Student: What surface of the target does this minibinder cover?

Tutor: A patch of loops and strands on a peptidase C39 family protein from Tenacibaculum, with aromatic side chains among polar and charged ones.

Student: Here is the target: MDSLRKHRENEESKEFAETQSITFIPQPFNSMLCGQACLAMIMGKTINEICKDLGKDWSTCIQSDIMPFLNRNGYKTRLIKGVDIDFDEVPNSSIIRIAYPNEKAHFIIKSETKYIDPDYGIIQEVKANRKITHYLTYAKKTQ

And the 78-residue starting binder: QPLAEYDPEAGRPVLGPGYVDAFIDFIRRYADIIGYPISEKEVEEVQRKVAEQLIKLPESERADNANLIVQKEVNKLQ

Co-folded model of the target and the binder:
Amino acid sequence: MDSLRKHRENEESKEFAETQSITFIPQPFNSMLCGQACLAMIMGKTINEICKDLGKDWSTCIQSDIMPFLNRNGYKTRLIKGVDIDFDEVPNSSIIRIAYPNEKAHFIIKSETKYIDPDYGIIQEVKANRKITHYLTYAKKTQ
Amino acid sequence: QPLAEYDPEAGRPVLGPGYVDAFIDFIRRYADIIGYPISEKEVEEVQRKVAEQLIKLPESERADNANLIVQKEVNKLQ
């Protein structure tokens, strides 16, 4: 009998049922703050507050900076690394890491079937041939 | 170094020399996102119009507004 596993799966489903509306927060021009901007939008804080709380006002890593920050701030997260991920396949409530041809990384949010880019605002569809390397699902825990 | 300055020899605002490549990169990426095949001549025109608008803002406000100004000018090309 696997009742403990079934109970735990039900608790986890409740934790992931809640989604948040996102209000756009732009990063400053020519900054390295796209990760902090995404966190600011998710957590309802300013970019400066995120930089202080994170202890970083330069480029962030999705695995070593963004994921642990969300986890210690009451979010359950799951990081998916991959090749040939389509933007349509990414679930809502995700931070997406995009690799640029010049080896720079960029972070955007997928929320409510649209994309929120700290550089470019709210985008319904991404038309560019941009490569996803990771996405990080997030859900605020209900307690 | 300022994001935009008045060039007295040209008699017009220009983007700060240290930021020209960053602005070109931003303009081209935004055009790519919206699916607009932007030409070199159009990039130069956007740069000029962005410089004209940035110079009117206090230096402390320019970075916070530059992204939106670029987007507006590229959108006009459609």

Tutor: The structures and outcomes here are all computed, and none has been confirmed by experiment. The binder meets the target mainly through helices 1 and 3. Each mutant is made from, and compared with, the best design so far, which we call the template.

Student: What happens to binding in the binder's F26→L, N67→D mutant?

Tutor: It likely goes down. Binder F26, in helix 1, rests against target F29, D119 and Y120. Binder N67, in helix 3, touches target F29 and hydrogen-bonds to D119 and the backbones of Q27 and D119. The mutant has no reliable pose, so any reason is an inference: leucine offers less surface, and aspartate swaps a hydrogen-bond donor for a charge that may repel target D119.

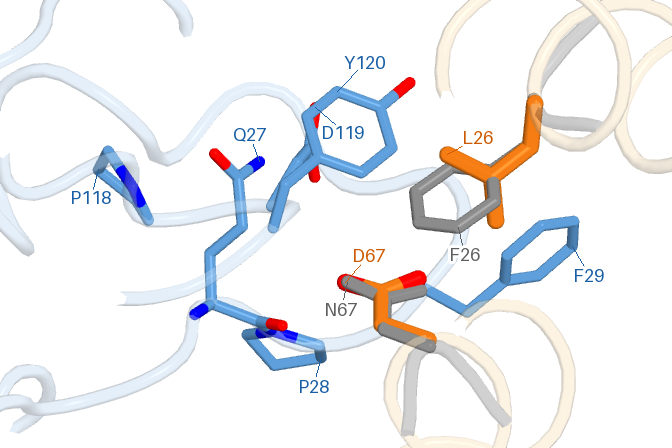
F26→L and N67→D overlaid on the template's pose, with old side chains gray, new ones orange, and target residues, including Q27, F29, D119 and Y120, blue. Each close-up shows one of several predicted models, with close polar atoms joined by dashes; the description keeps to bonds found in a majority of the models.

Student: What's the likely effect of A22→F with I34→V?

Tutor: Likely a large loss in binding. In helix 1, binder A22 sits against target F29, while binder I34 only grazes target K127. The mutant cannot be placed with confidence, but phenylalanine may be too bulky for the alanine's space.

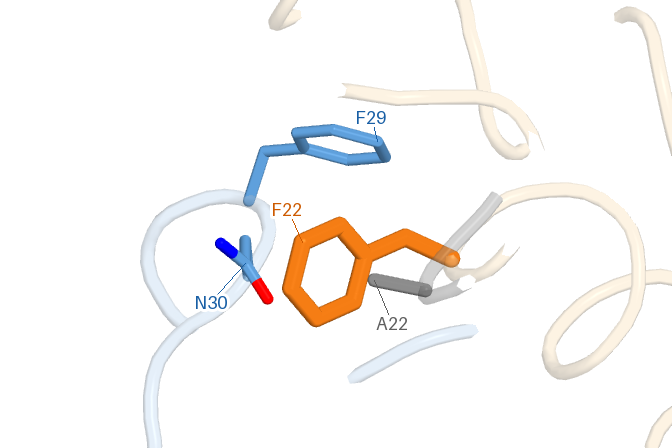
A22→F beside target F29 and N30.

Student: Does L3→I with N67→R reduce the binder's affinity for the target?

Tutor: Yes, it is predicted to reduce it sharply. Binder L3 reaches target F29 from a loop, and isoleucine branches differently. Arginine may be too long to reproduce the hydrogen bonds of binder N67. The new contacts are uncertain, and either replacement could contribute.

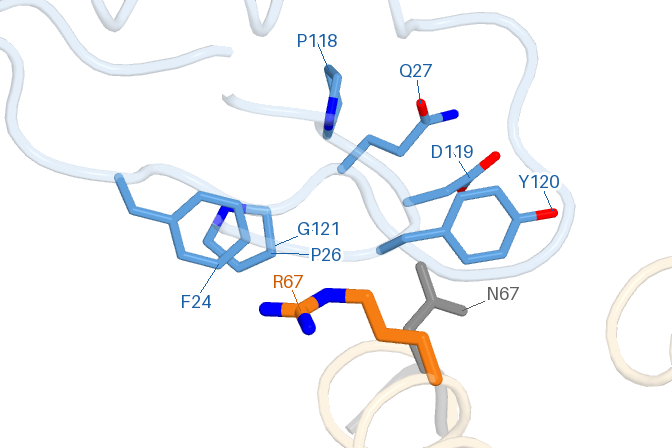
N67→R with target F24, Q27, D119 and Y120.

Student: Estimate whether Y30→R with A63→V improves, impairs, or maintains binding.

Tutor: It likely impairs it severely. Binder Y30, in helix 1, leans on target Y120, and binder A63, in helix 3, shares a backbone hydrogen bond with target F29. No dependable pose emerges. Arginine removes an aromatic ring, and valine might crowd the close approach of the backbones.

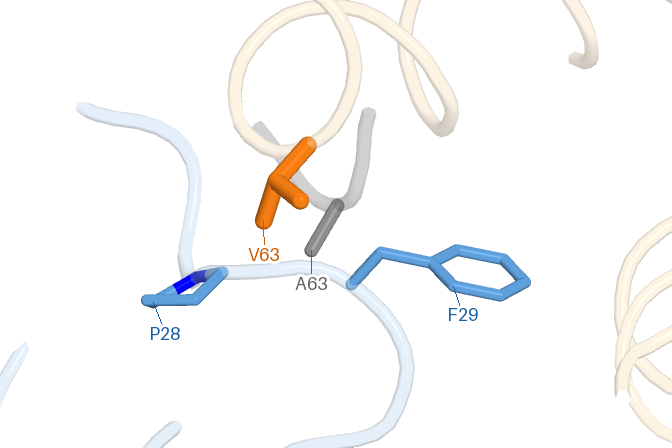
A63→V next to target P28 and F29.

Student: How's binding affected by A63→Y with N67→E?

Tutor: Very negatively, in the prediction. Tyrosine adds bulk where the binder's backbone meets target F29, and glutamate puts an acid where asparagine donates hydrogen bonds around target D119. Crowding and repulsion are plausible, though the mutant's placement is unresolved.

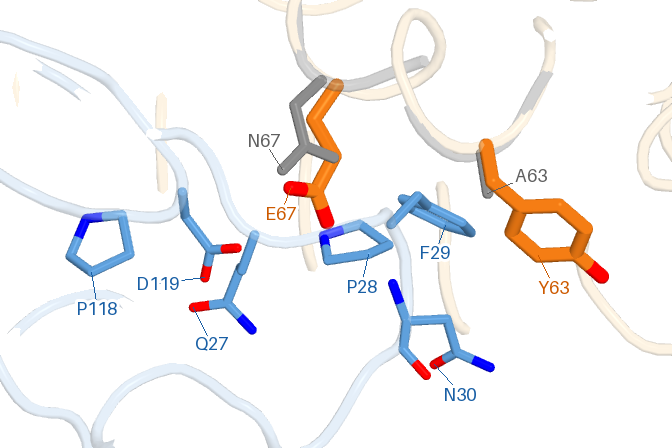
A63→Y and N67→E overlaid on the template's pose, near target Q27, F29 and D119.

Student: What happens to binding in the Y19→Q, I33→G mutant?

Tutor: It likely goes down. Binder Y19, in a loop, just brushes target F29 and N30, whereas binder I33, in helix 1, nestles against target Y120, I123 and R130. Glycine removes that side chain and may loosen the helix, but there is no trustworthy pose to check.

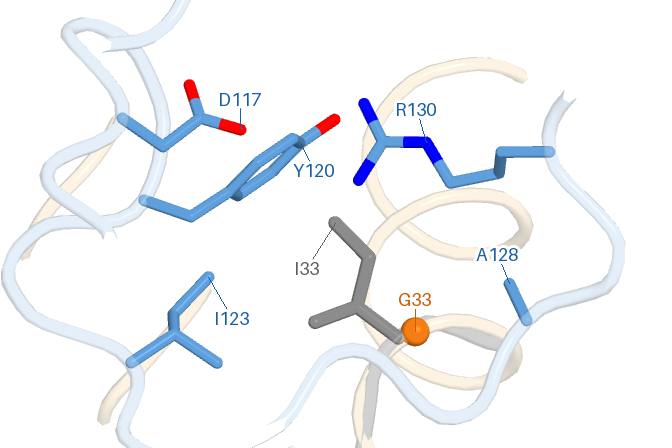
I33→G overlaid on the template's pose, with target Y120, I123 and R130.

Student: What's the likely effect of I33→W with N67→D?

Tutor: Likely a heavy loss in binding. Tryptophan may overfill the isoleucine's place by target Y120 and I123, and aspartate again lacks the donor that binder N67 offers target Q27 and D119. How this mutant would sit is unclear.

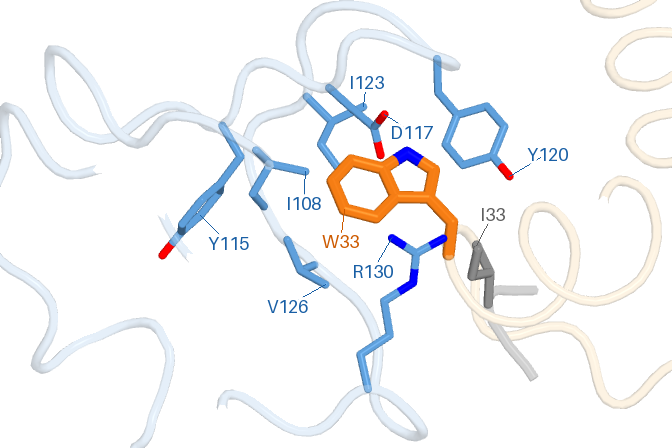
I33→W among target Y115, Y120, I123 and R130.

Student: Does Y30→F with D64→N reduce affinity?

Tutor: No, predicted affinity stays about as it is, and the template is unchanged. Binder F30 lies against target Y120 as the tyrosine does, suggesting the hydroxyl is dispensable. Binder position 64, in helix 3, skims target P28 as either acid or amide. Binder R29 also picks up a contact with target Y120.

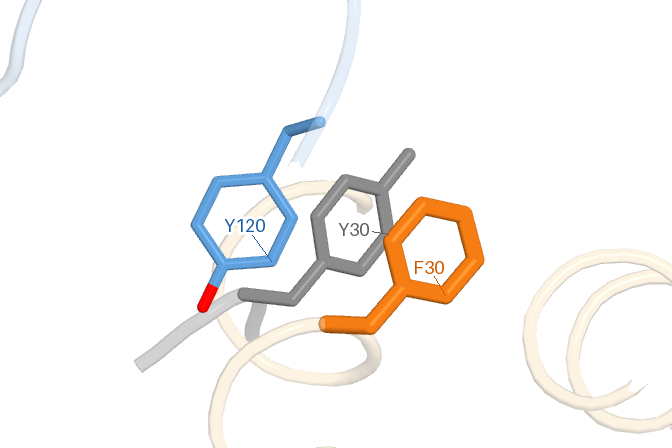
Y30→F beside target Y120.

Student: Estimate whether R29→M with N67→K improves, impairs, or maintains binding.

Tutor: It likely impairs it greatly. Binder R29, in helix 1, lies against target Y100, and methionine keeps much of its length without the charge. Lysine might seem suited to target D119, but probably cannot mimic the geometry of asparagine's amide. Neither new side chain can be located reliably.

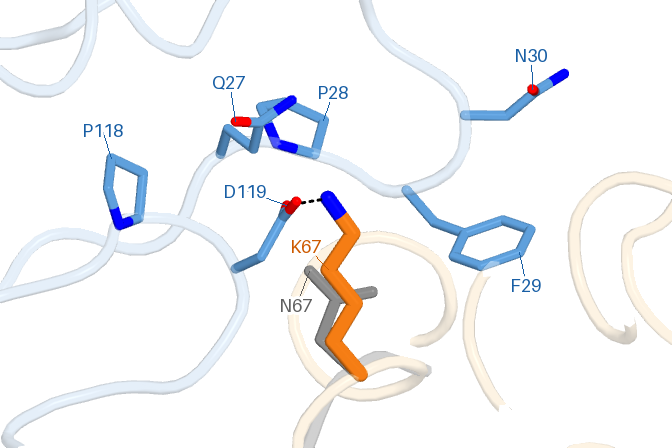
N67→K near target Q27, F29 and D119.

Student: How's binding affected by F23→I with D64→N?

Tutor: Negatively, by prediction. Binder F23, in helix 1, touches target F29, and isoleucine may cover that ring less well. Since D64→N is tolerated alongside Y30→F, suspicion falls on F23→I, although it is not tested alone and the pose is uncertain.

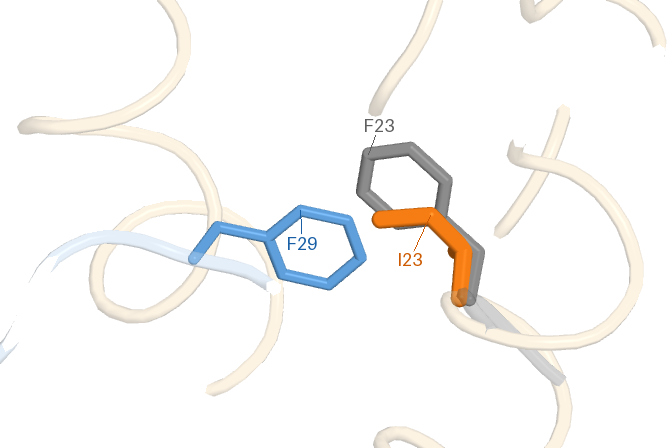
F23→I overlaid on the template's pose, beside target F29.

Student: What happens to binding in the Q53→E, N67→K mutant?

Tutor: It likely falls steeply. Binder Q53, in helix 2, has no consistent contact with the target, so disrupting the hydrogen bonds of binder N67 is the simpler explanation. Every mutant so far that replaces this asparagine lacks a convincing pose, though each carries another replacement too.

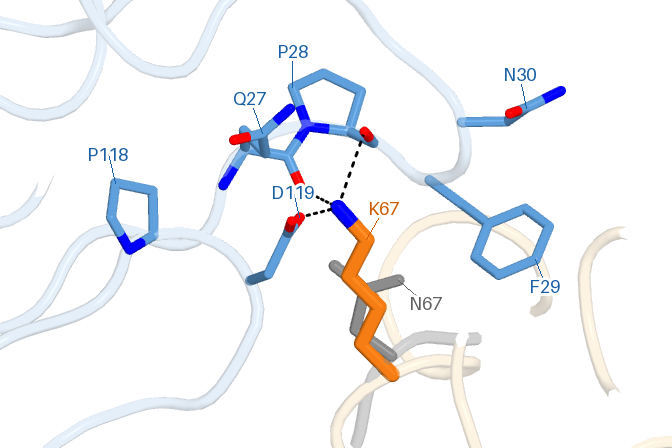
N67→K with target Q27, P28, F29 and D119.

Student: What's the likely effect of D25→E with R48→E?

Tutor: Likely a gain in binding, and this mutant becomes the template. Binder positions 25, in helix 1, and 48, in helix 2, make no lasting target contact before or after, so contacts don't explain it. Glutamate favors helices more than aspartate does, and the binder becomes more negative; either might matter.

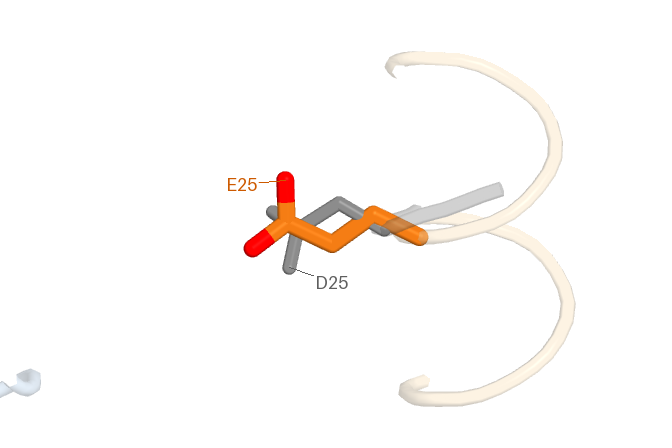
D25→E, with no target residue close enough to draw.

Student: Does F26→V with R29→N reduce affinity?

Tutor: Yes, it is expected to reduce it. Binder V26 still touches target Y120 and adds a backbone hydrogen bond to it, but loses the ring's contacts with target F29 and D119. Binder N29 trades packing against target Y100 and Y120 for a hydrogen bond to R130. Among other shifts, binder D32 gains a salt bridge with target R130, while binder N67 lets go of target Q27 and F29. The new polar links apparently don't cover the losses.

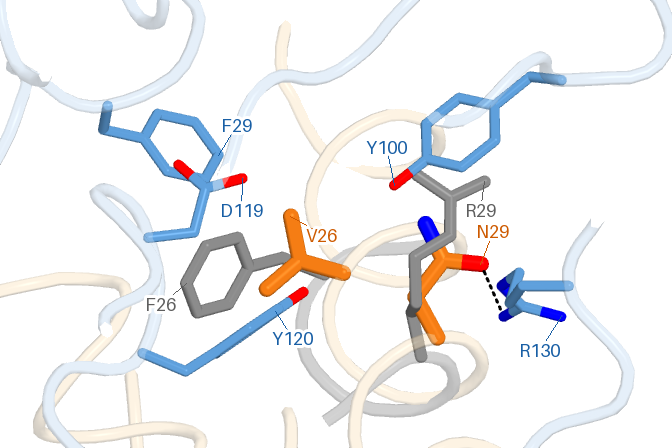
F26→V and R29→N with target F29, Y100, Y120 and R130.

Student: Estimate whether R28→K with Q71→N improves, impairs, or maintains binding.

Tutor: It likely improves it greatly, and both replacements join the template. Binder position 28, in helix 1, has no stable target contact either way. In helix 3, binder N71 keeps the glutamine's hydrogen bond to the backbone of target D119 and its packing against Y120. Binder F26 gains a backbone hydrogen bond to target Y120. Perhaps the shorter amide lets the helices settle closer, but the two replacements' effects can't be separated.

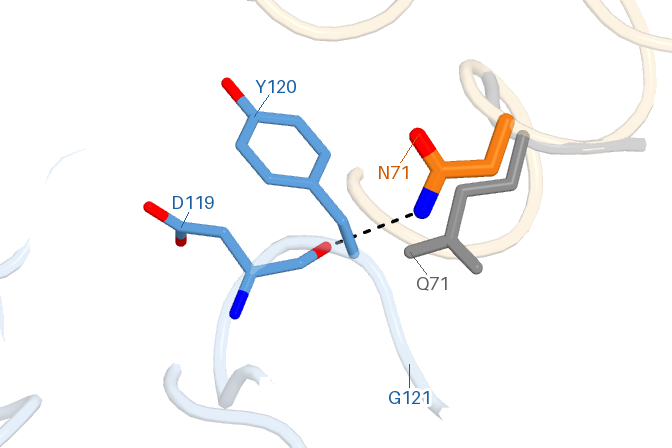
Q71→N beside target D119, Y120 and G121.

Student: How's binding affected by F23→L with F26→Y?

Tutor: Very negatively, as modelled. Both binder phenylalanines touch target F29, and binder F26 also meets target D119 and Y120. Leucine gives up a flat ring, and tyrosine adds a hydroxyl that needs room and a partner. These may disturb a snug fit, though the arrangement remains in doubt.

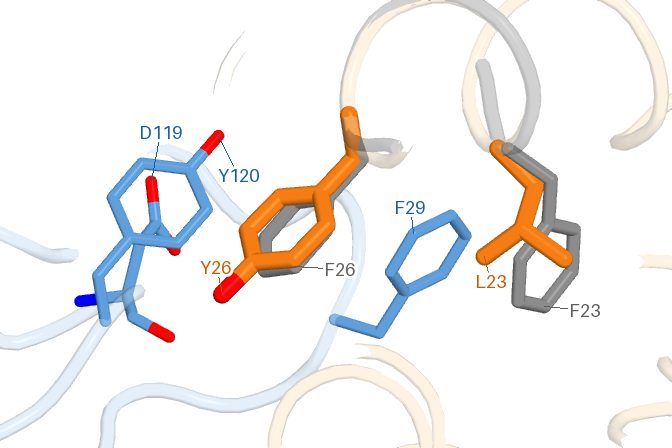
F23→L and F26→Y overlaid on the template's pose, with target F29, D119 and Y120.

Student: What happens to binding in the A22→D, N71→M mutant?

Tutor: It likely drops a long way. Binder D22 touches and hydrogen-bonds to target N30, in place of alanine's contact with target F29. Binder M71 stays against target Y120 but cannot donate a hydrogen bond to the D119 backbone. Binder N67 shifts its backbone bond from target Q27 to D119. Both the lost nonpolar contact and the lost amide could be costly.

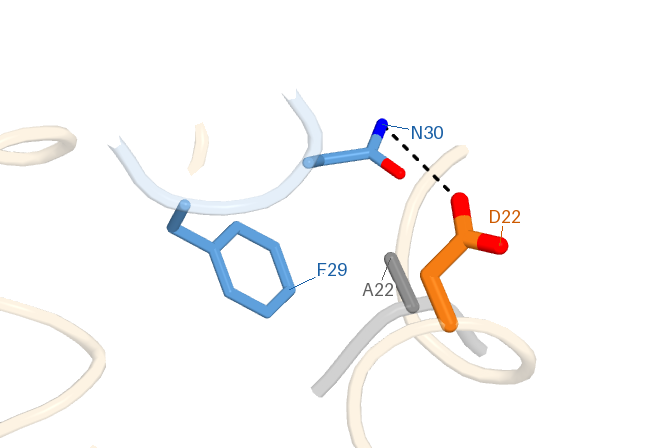
A22→D next to target F29 and N30.

Student: What's the likely effect of F23→L with N71→F?

Tutor: Likely a large loss in binding. Binder L23 still touches target F29, and binder F71 spreads over target F24, Y120 and G121 but forfeits the bond to the D119 backbone. Binder N67 picks up that backbone, and binder L68 reaches target P26. Helix 1, however, loses its backbone bond to target Y120 and packing against Y100 and R130. Extra bulk on helix 3 may be unseating helix 1.

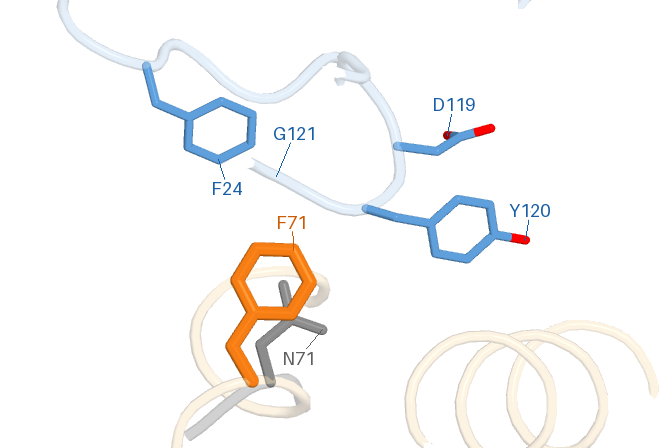
N71→F near target F24, D119, Y120 and G121, with the template laid onto the mutant's pose.

Student: Does D32→E with I33→V reduce affinity?

Tutor: Yes, predicted affinity falls. Binder position 32, in helix 1, only brushes target K127 and A128 with either acid. Binder V33 keeps the isoleucine's contacts with target Y120 and R130 and its backbone bond with K127, and adds target I123. These local contacts don't explain the decline, though binder F26 losing its backbone bond to target Y120 might.

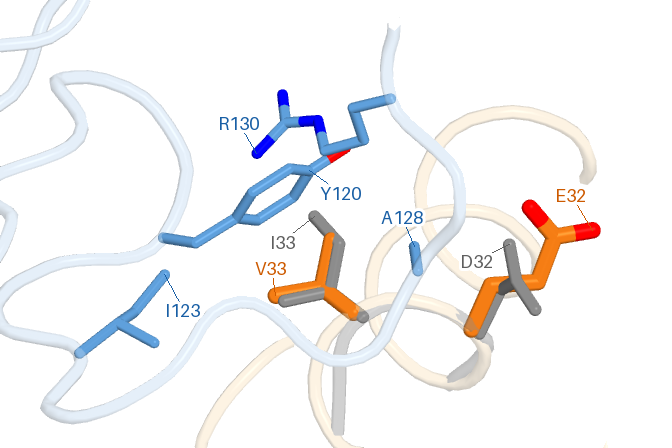
D32→E and I33→V with target Y120, I123, A128 and R130.

Student: Estimate whether F26→Y with N71→M improves, impairs, or maintains binding.

Tutor: It likely impairs it badly. Binder Y26 keeps the ring's packing and bonds to the backbone of target D119, but loses the backbone bond to Y120. Binder M71 again touches target Y120 without bonding to D119, and binder N67 again switches from the backbone of target Q27 to that of D119. Binder R29 also comes near target R130, where like charges may repel. Preserved packing seems insufficient when the polar contacts rearrange.

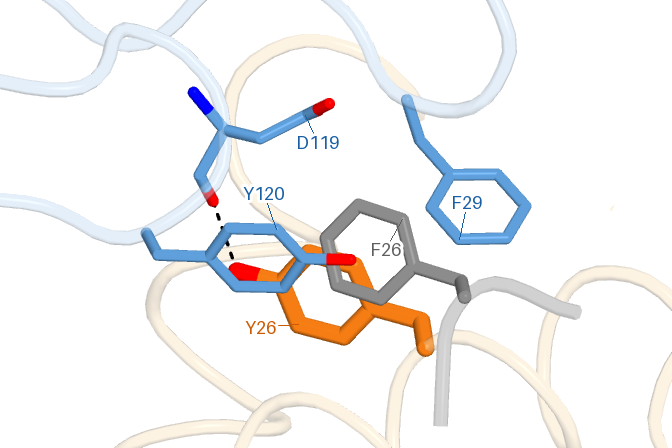
F26→Y beside target F29, D119 and Y120.

Student: Which design comes out best overall?

Tutor: The one carrying D25→E, R28→K, R48→E and Q71→N. It is predicted to bind far better than the start, and its interface is modelled with confidence.

Its sequence is: QPLAEYDPEAGRPVLGPGYVDAFIEFIKRYADIIGYPISEKEVEEVQEKVAEQLIKLPESERADNANLIVNKEVNKLQ

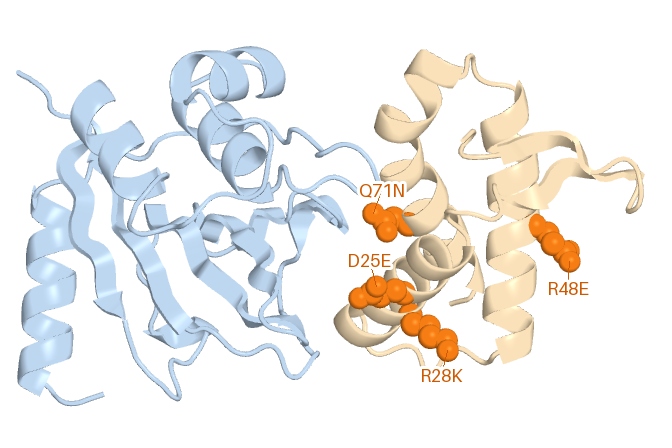
The whole final complex, with the target pale blue, the binder pale orange, and side chains that differ from the start as orange spheres.

Student: So what does this target want from a binder?

Tutor: The predictions favor close packing around target F29 and Y120, together with well-placed hydrogen bonds. Binder L3, A22, F23 and A66 surround target F29; binder R29, Y30 and I33 meet target Y120; and binder F26 bridges the two rings. Binder A63 and I33 add backbone bonds to target F29 and K127, respectively.

Because the replacements come in pairs, preferences at single positions are inferences. On the binder, they point to phenylalanine at 23 and 26, alanine at 22 and 63, isoleucine at 33, and tyrosine or phenylalanine at 30. Asparagine is favored at 67 and 71, where short amides reach target Q27 and D119. Away from the interface, the glutamate pair at binder 25 and 48 is favored for reasons the contacts leave open.

The predictions argue against bulk or charge at binder 22, bulk at 63, shrinking or hydroxylating the ring at 26, resizing 33, either charge at 67, and nonpolar side chains at 71, even when they touch more of the target.